User: The target is the cyclin-dependent kinases regulatory subunit from Neoptera: MPDTIQYSEKYSDDQYEYRHVILPIELGRKVPKSHLMTESEWRNLGVQQSPGWVHYMMHGPGTCQFFIQ

The starting antibody Fv, numbered sequentially along each chain, is: VH: QVQLVQSGAEVKKPGSSVKVSCKASGYTFTKFTANWVRQAPGQGLEWMGRIKIRNGKTDYNGKFKGRVTITADKSTSTAYMELSSLRSEDTAVYYCARLKSGRTELAYWGQGTLVTVSS VL: DIVMTQTPLSLPVTPGEPASISCRSSKSLLKEIASLLFYWYLQKPGQSPQLLIYQGSKRYSGVPDRFSGSGSGTDFTLKISRVEAEDVGVYYCAQREGNKYTFGGGTKVEIK

Modelled complex:
Amino acid sequence: MPDTIQYSEKYSDDQYEYRHVILPIELGRKVPKSHLMTESEWRNLGVQQSPGWVHYMMHGPGTCQFFIQ
Amino acid sequence: QVQLVQSGAEVKKPGSSVKVSCKASGYTFTKFTANWVRQAPGQGLEWMGRIKIRNGKTDYNGKFKGRVTITADKSTSTAYMELSSLRSEDTAVYYCARLKSGRTELAYWGQGTLVTVSS
Amino acid sequence: DIVMTQTPLSLPVTPGEPASISCRSSKSLLKEIASLLFYWYLQKPGQSPQLLIYQGSKRYSGVPDRFSGSGSGTDFTLKISRVEAEDVGVYYCAQREGNKYTFGGGTKVEIK
Repeated sequence: MPDTIQYSEKYSDDQYEYRHVILPIELGRKVPKSHLMTESEWRNLGVQQSPGWVHYMMHGPGTCQFFIQ
Repeated sequence: QVQLVQSGAEVKKPGSSVKVSCKASGYTFTKFTANWVRQAPGQGLEWMGRIKIRNGKTDYNGKFKGRVTITADKSTSTAYMELSSLRSEDTAVYYCARLKSGRTELAYWGQGTLVTVSS
Repeated sequence: DIVMTQTPLSLPVTPGEPASISCRSSKSLLKEIASLLFYWYLQKPGQSPQLLIYQGSKRYSGVPDRFSGSGSGTDFTLKISRVEAEDVGVYYCAQREGNKYTFGGGTKVEIK
């Protein structure tokens, strides 16, 4: 687990762009397990992305997948 | 079924340009990207670039920046790759390819177009 | 830029025996992305490339189960549990960084 928030390069299929965000352990523990985060929730964790990105999936502790149309 | 049918082989002189076509059928052309990959004789594969058909946005391999232009004609469901200022090392088979729907792998490939650059 | 290094370059095999092909990426992407965007292709003589493995380890539709992919990070392996005559050709690994694909130099598998 990293000491700072890490951002993957973007990649796309034919419909969406995707990016993965890897959170430090302390922030990863704050990710809701019951729902995907709203924009305000992931900004409150310190995730920095332009508007329009949507939290899509959690890949275990601290790994979040985002997409945009 | 998804088909990608490319234009025929070409022989070109150094310094000229070539434009290879790739006619798509069996799917909604505008929903996908068209990718171009080349292969020099006896060598490996090299991705050249792509076009997102819906909006015309392109991405190119920096190796070819300024020499490759990828376009598409929605009315004929045809993608094009034009390579300018040809050199002998541009002799290759040129492939068009498409992603598997909703995925990232190049799953569908055209038959290839041999372009020979010789004086 | 990523460089994909395959070993061996040439792999003569006896039919029915196993084969193993290695691929090393010069760039360490985030671990999840590295595997997710990693592929194996086969180019049979005179044919276009065909997809064998995607996401590092998943067999594409119609690919026999004697083919398996594994690995993570920078090191990936393709195994053929029992080589058949139809398996001859050149095998390429590939990895996507962003929207750019980079292919390995190829491994020629042939019957000896």

Model: Every structure here is predicted, and the binding outcomes are computed from those structures rather than measured.

User: With H: and L: marking the antibody's heavy and light chains, and target residues unprefixed, do H:G102E, H:A107D and L:L36F together weaken or strengthen its grip?

Model: They strengthen the predicted grip, and this variant becomes the working design. H:G102 only grazes D13, whereas H:E102 hydrogen-bonds to it through its backbone and rests against Y16. In CDR-L1, L:L36 lies against Y11, but L:F36 meets H20 and F66, plausible partners for an aromatic ring. Position H:107 makes no lasting contact either way. H:R50 and H:K52 gain bonds to S12, while H:F32 and H:T33 lose their hold on D14. No single replacement can take the credit.

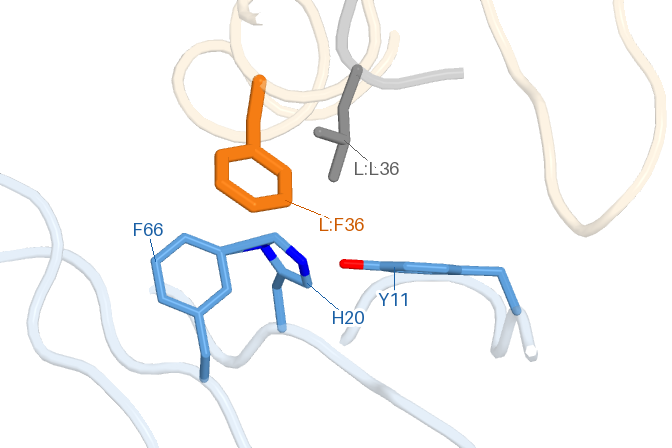
L:L36F is shown near Y11, H20 and F66, with the old side chain gray, the new one orange and target residues blue. In every panel, a dashed line is a polar contact in that particular model; the description keeps to bonds found in a majority of the models.

User: Is L:S35W predicted to strengthen or weaken binding?

Model: It is predicted to strengthen it, and is kept. This CDR-L1 serine has no stable partner, while tryptophan lies against the target's H59, and neighbouring L:F36 adds contact with M57. The large ring probably covers surface that serine cannot reach.

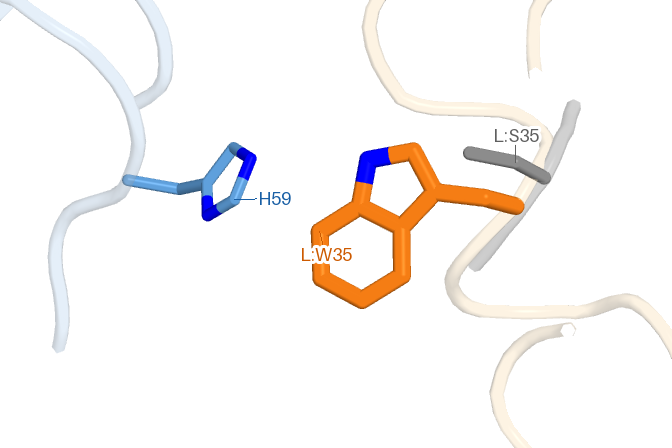
L:S35W is shown beside the target's H59.

User: Assess whether H:K100L, L:I33W and L:F36L damage binding.

Model: They do; predicted binding suffers greatly, so they are dropped. In the working design, H:K100 skims D13, L:I33 nestles against H20, I22 and C64, and L:F36 meets H20, M57 and F66. The variant cannot be placed reliably, so crowding by tryptophan and lost aromatic packing are only possibilities.

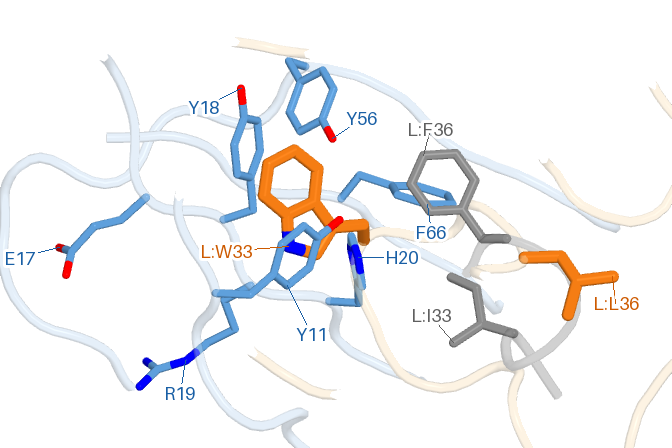
L:I33W and L:F36L are laid onto the earlier design's pose, near Y11, Y18, H20 and F66.

User: Is binding lost with H:Y27S and L:G56A?

Model: No, the prediction is a gain, and both join the working design. Neither position, in CDR-H1 and CDR-L2 respectively, steadily touches the target before or after, so the contacts do not explain it.

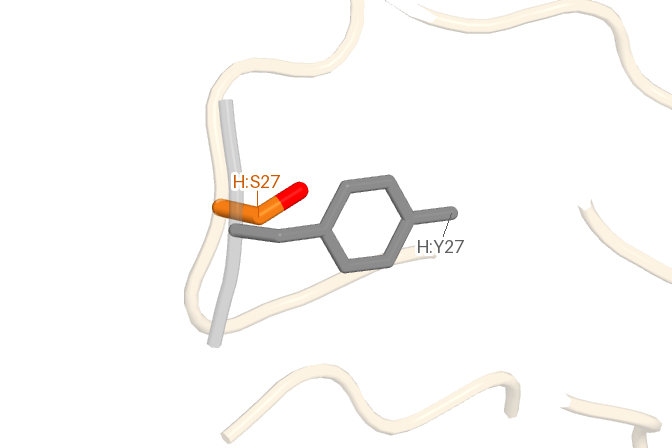
H:Y27S is shown with no target residue close enough to draw.

User: Describe how the variant with H:L99F and H:T104N binds compared with the working design.

Model: It is expected to bind about as well, and is not adopted. In CDR-H3, H:F99 gives up leucine's contact with D13. H:T104 only brushes Y11, whereas H:N104 meets D13 and hydrogen-bonds to D14. That aspartate also gains bonds from H:T33 and a salt bridge with H:R98. However, H:K52 leaves D14 and H:E102 loses D13 and Y16, so gains and losses may cancel.

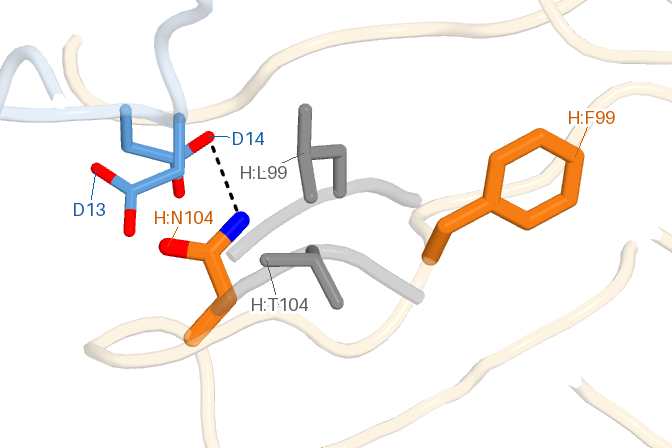
H:T104N and H:L99F appear near D13 and D14, with the old binder laid onto the new pose.

User: Is H:T104N with L:Y60F harmful or helpful?

Model: Very harmful, according to the prediction, so the working design stands. H:N104 presses against Y11, which threonine only brushes, and position L:60 in CDR-L2 has no regular partner either way. H:K52 and H:S101 pick up D13, but H:E102 loses D13 and Y16, which may contribute to the decline.

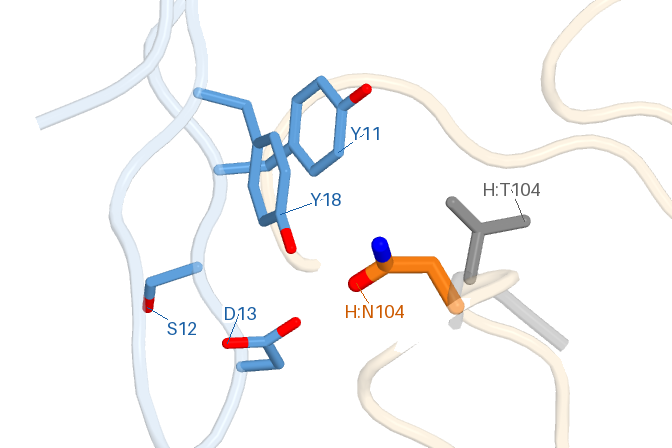
H:T104N is shown with Y11, S12, D13 and Y18.

User: Do H:S27Y, H:E102P and L:F36L weaken or strengthen the grip?

Model: They sharply weaken the modelled grip and are discarded. H:P102 touches Y18 instead of D13 and Y16; proline lacks a backbone NH, which could explain the missing bond. L:L36 keeps H20 and F66 but loses M57, while H:Y27 stays out of contact. L:R96 also loses Y11 and S12. This trial cannot apportion the blame.

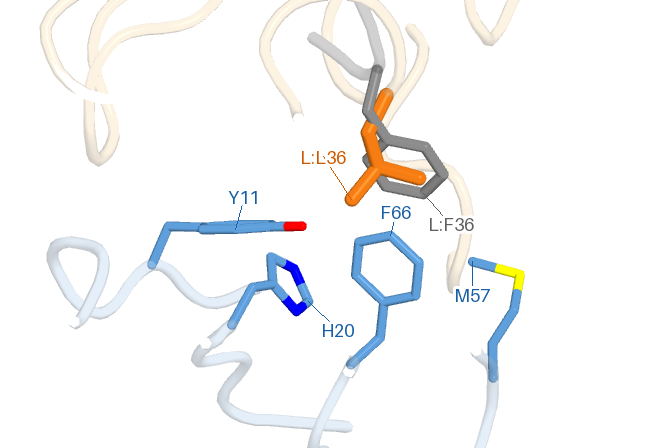
L:F36L is shown with Y11, H20, M57 and F66.

User: Are H:S27Y, L:F36L and L:Y60F predicted to strengthen or weaken binding?

Model: They are predicted to weaken it greatly, and none is kept. L:L36 touches H59 in place of phenylalanine's H20, M57 and F66. Poorer coverage of that largely hydrophobic patch is a plausible cause, though the other replacements could matter despite making no consistent contact.

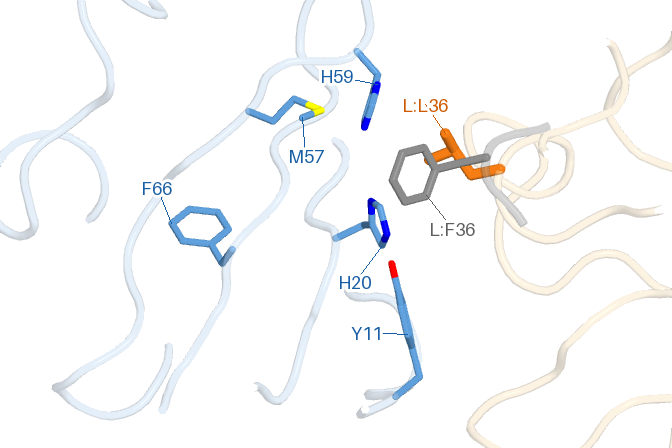
L:F36L appears among Y11, H20, M57, H59 and F66.

User: Assess whether H:T104N alone damages binding.

Model: It does; computed binding suffers badly, so threonine stays. Asparagine again turns a glancing contact with Y11 into a closer one, while H:K52 gains a bond to the D13 backbone and L:I33 reaches F66. These added contacts do not explain the loss. Since the same replacement is roughly neutral alongside H:L99F, its effect seems to depend on context, perhaps on whether asparagine reaches D14.

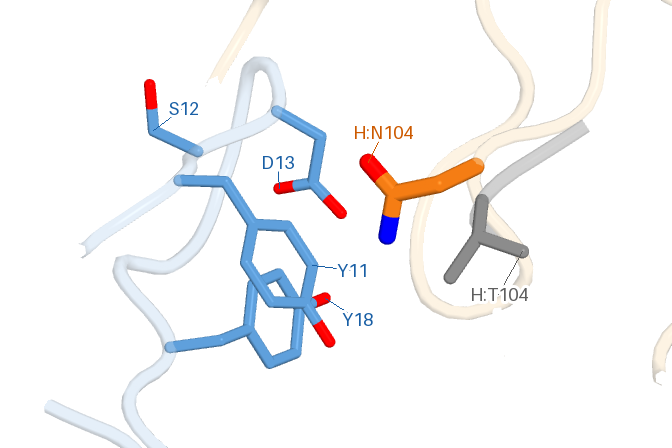
H:T104N appears beside Y11, S12, D13 and Y18.

User: Is binding lost with H:T33H and H:K52T?

Model: Yes, predicted binding declines steeply, and both are dropped. In CDR-H1, H:H33 settles against D13 and D14, which threonine only grazes, and bonds to the D14 backbone. In CDR-H2, H:T52 still touches D14 but lacks lysine's bond to S12. H:L99 also loses D13. Removing a positive charge beside this acidic loop may outweigh the new contacts.

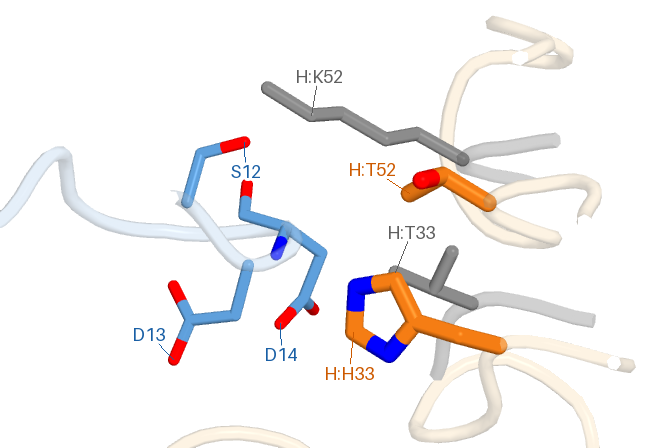
H:T33H and H:K52T are shown with S12, D13 and D14.

User: How does the variant with H:R54S, H:L99F and H:T104N compare with the working design?

Model: It is modelled to bind much the same, so nothing is carried forward. H:S54 loses arginine's faint contacts with D14 and Q15, H:F99 leaves D13, and H:N104 engages D13 and D14 rather than Y11. H:T33 and H:R98 again take hold of D14, while H:K52 and H:E102 lose their hydrogen bonds. The resemblance to the earlier paired trial suggests H:R54 matters little in this arrangement.

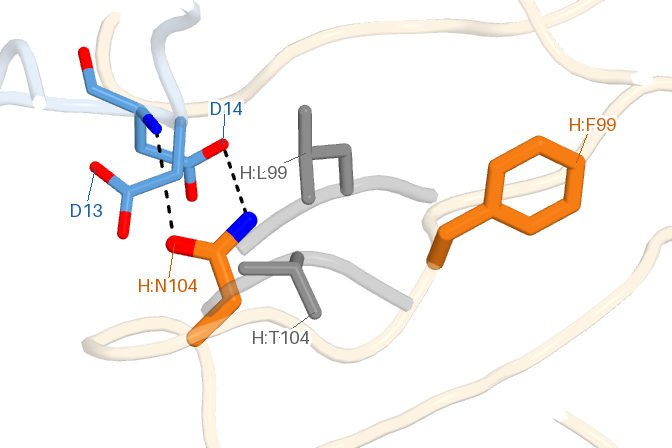
H:T104N and H:L99F are shown with D13 and D14, the old binder overlaid on the new pose.

User: Are H:L99V, L:L37V and L:G98M harmful or helpful?

Model: Very harmful, by prediction, and they are set aside. The leucines H:L99 and L:L37 rest against D13 and Y11 respectively, and L:G98 in CDR-L3 skims E9, K10 and Y11. Valines might fall short and methionine might crowd the loop, but no dependable pose emerges to confirm either idea.

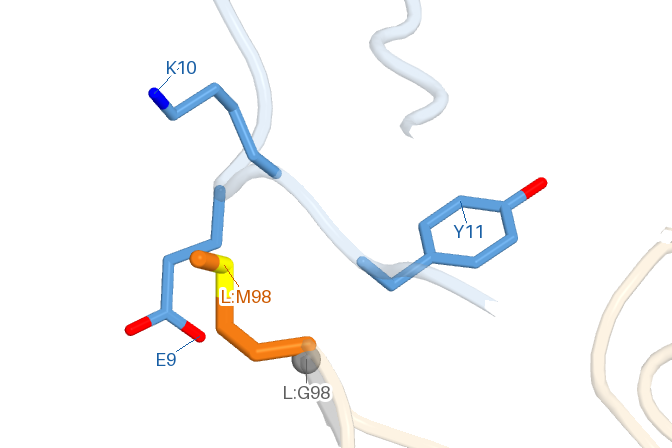
L:G98M is laid onto the earlier design's pose beside E9, K10 and Y11.

User: Do H:E102P and L:F36M weaken or strengthen the grip?

Model: They weaken the predicted grip severely, so neither is kept. The new contacts are too uncertain to describe. Proline may disrupt the hold of H:E102 on D13 and Y16, and flexible methionine may substitute poorly for a flat ring against H20, M57 and F66.

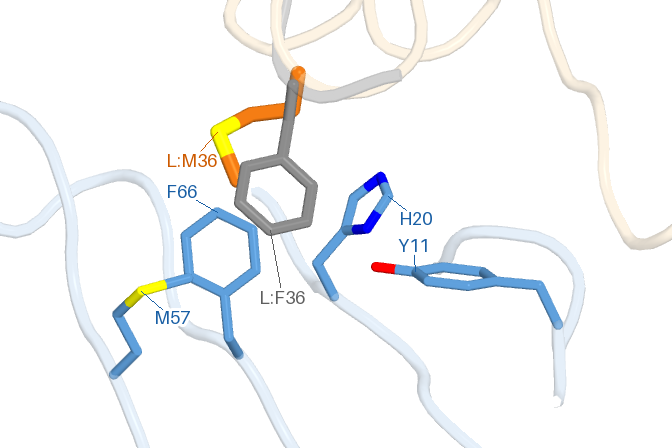
L:F36M is shown with Y11, H20, M57 and F66.

User: Are H:R50V and L:G98K predicted to strengthen or weaken binding?

Model: They are predicted to weaken it greatly, and the working design stays. H:R50 bonds to both the backbone and side chain of S12, which a valine side chain cannot do. Lysine might complement E9, but may not fit where glycine passes so close. Without a trustworthy pose, these remain inferences.

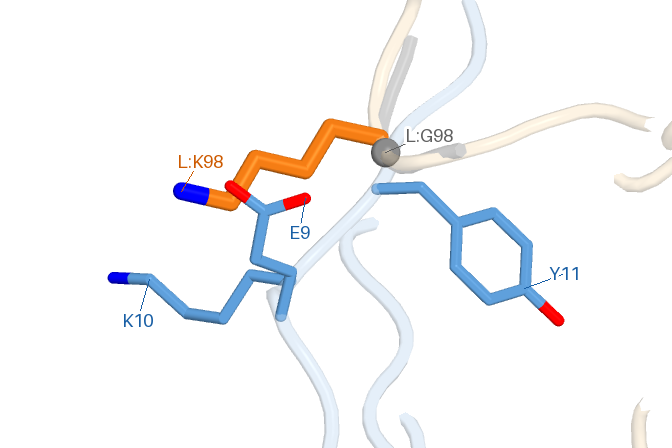
L:G98K is overlaid on the earlier design's pose near E9, K10 and Y11.

User: Assess whether L:I33F and L:R96T damage binding.

Model: They do; expected binding suffers heavily, and both are rejected. The variant's placement is unresolved. Phenylalanine may be too bulky for isoleucine's seat against H20, I22 and C64, and threonine may be too short to copy L:R96, which lies along Y11 and bonds to the S12 backbone.

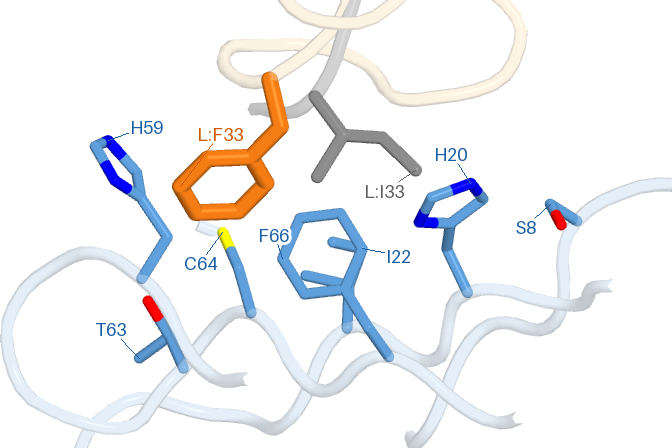
L:I33F is laid onto the earlier design's pose near H20, I22, C64 and F66.

User: Which design is best overall, and what does this target want?

Model: The best carries H:Y27S, H:G102E, H:A107D, L:S35W, L:L36F and L:G56A. It is predicted to bind far better than the start, with moderate confidence in its interface: VH: QVQLVQSGAEVKKPGSSVKVSCKASGSTFTKFTANWVRQAPGQGLEWMGRIKIRNGKTDYNGKFKGRVTITADKSTSTAYMELSSLRSEDTAVYYCARLKSERTELDYWGQGTLVTVSS VL: DIVMTQTPLSLPVTPGEPASISCRSSKSLLKEIAWFLFYWYLQKPGQSPQLLIYQASKRYSGVPDRFSGSGSGTDFTLKISRVEAEDVGVYYCAQREGNKYTFGGGTKVEIK

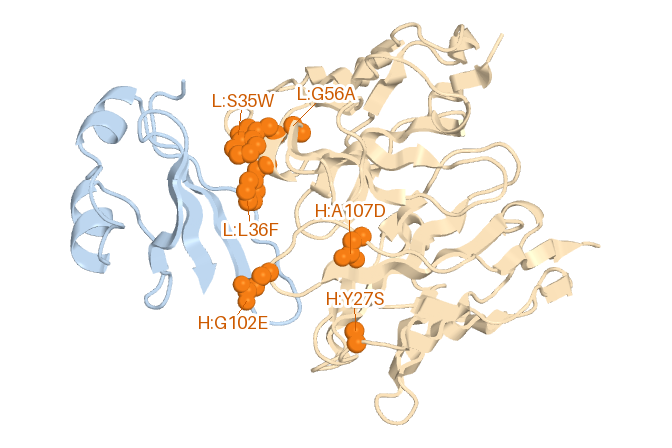
The final complex shows the target in pale blue, the binder in pale orange and the changed side chains as orange spheres.

The predictions favor hydrophobic CDR-L1 side chains over the target's strands: L:I33 against H20, I22 and C64, aromatic L:F36 against H20, M57 and F66, and large L:W35 against H59. Only the tryptophan's benefit is shown in isolation.

Along the target's loop, they favor L:L37 and L:R96 against Y11, hydrogen-bond donors H:R50, H:K52, L:R96 and L:N99 around S12, and H:L99 and the H:E102 backbone at D13.

They disfavor H:T104N unless H:L99F accompanies it. Bulk at L:33 or L:98, proline at H:102, nonaromatic residues at L:36 and short replacements for the basic residues around S12 also look risky, although each appears only in combination. Extra contacts alone do not ensure better predicted binding.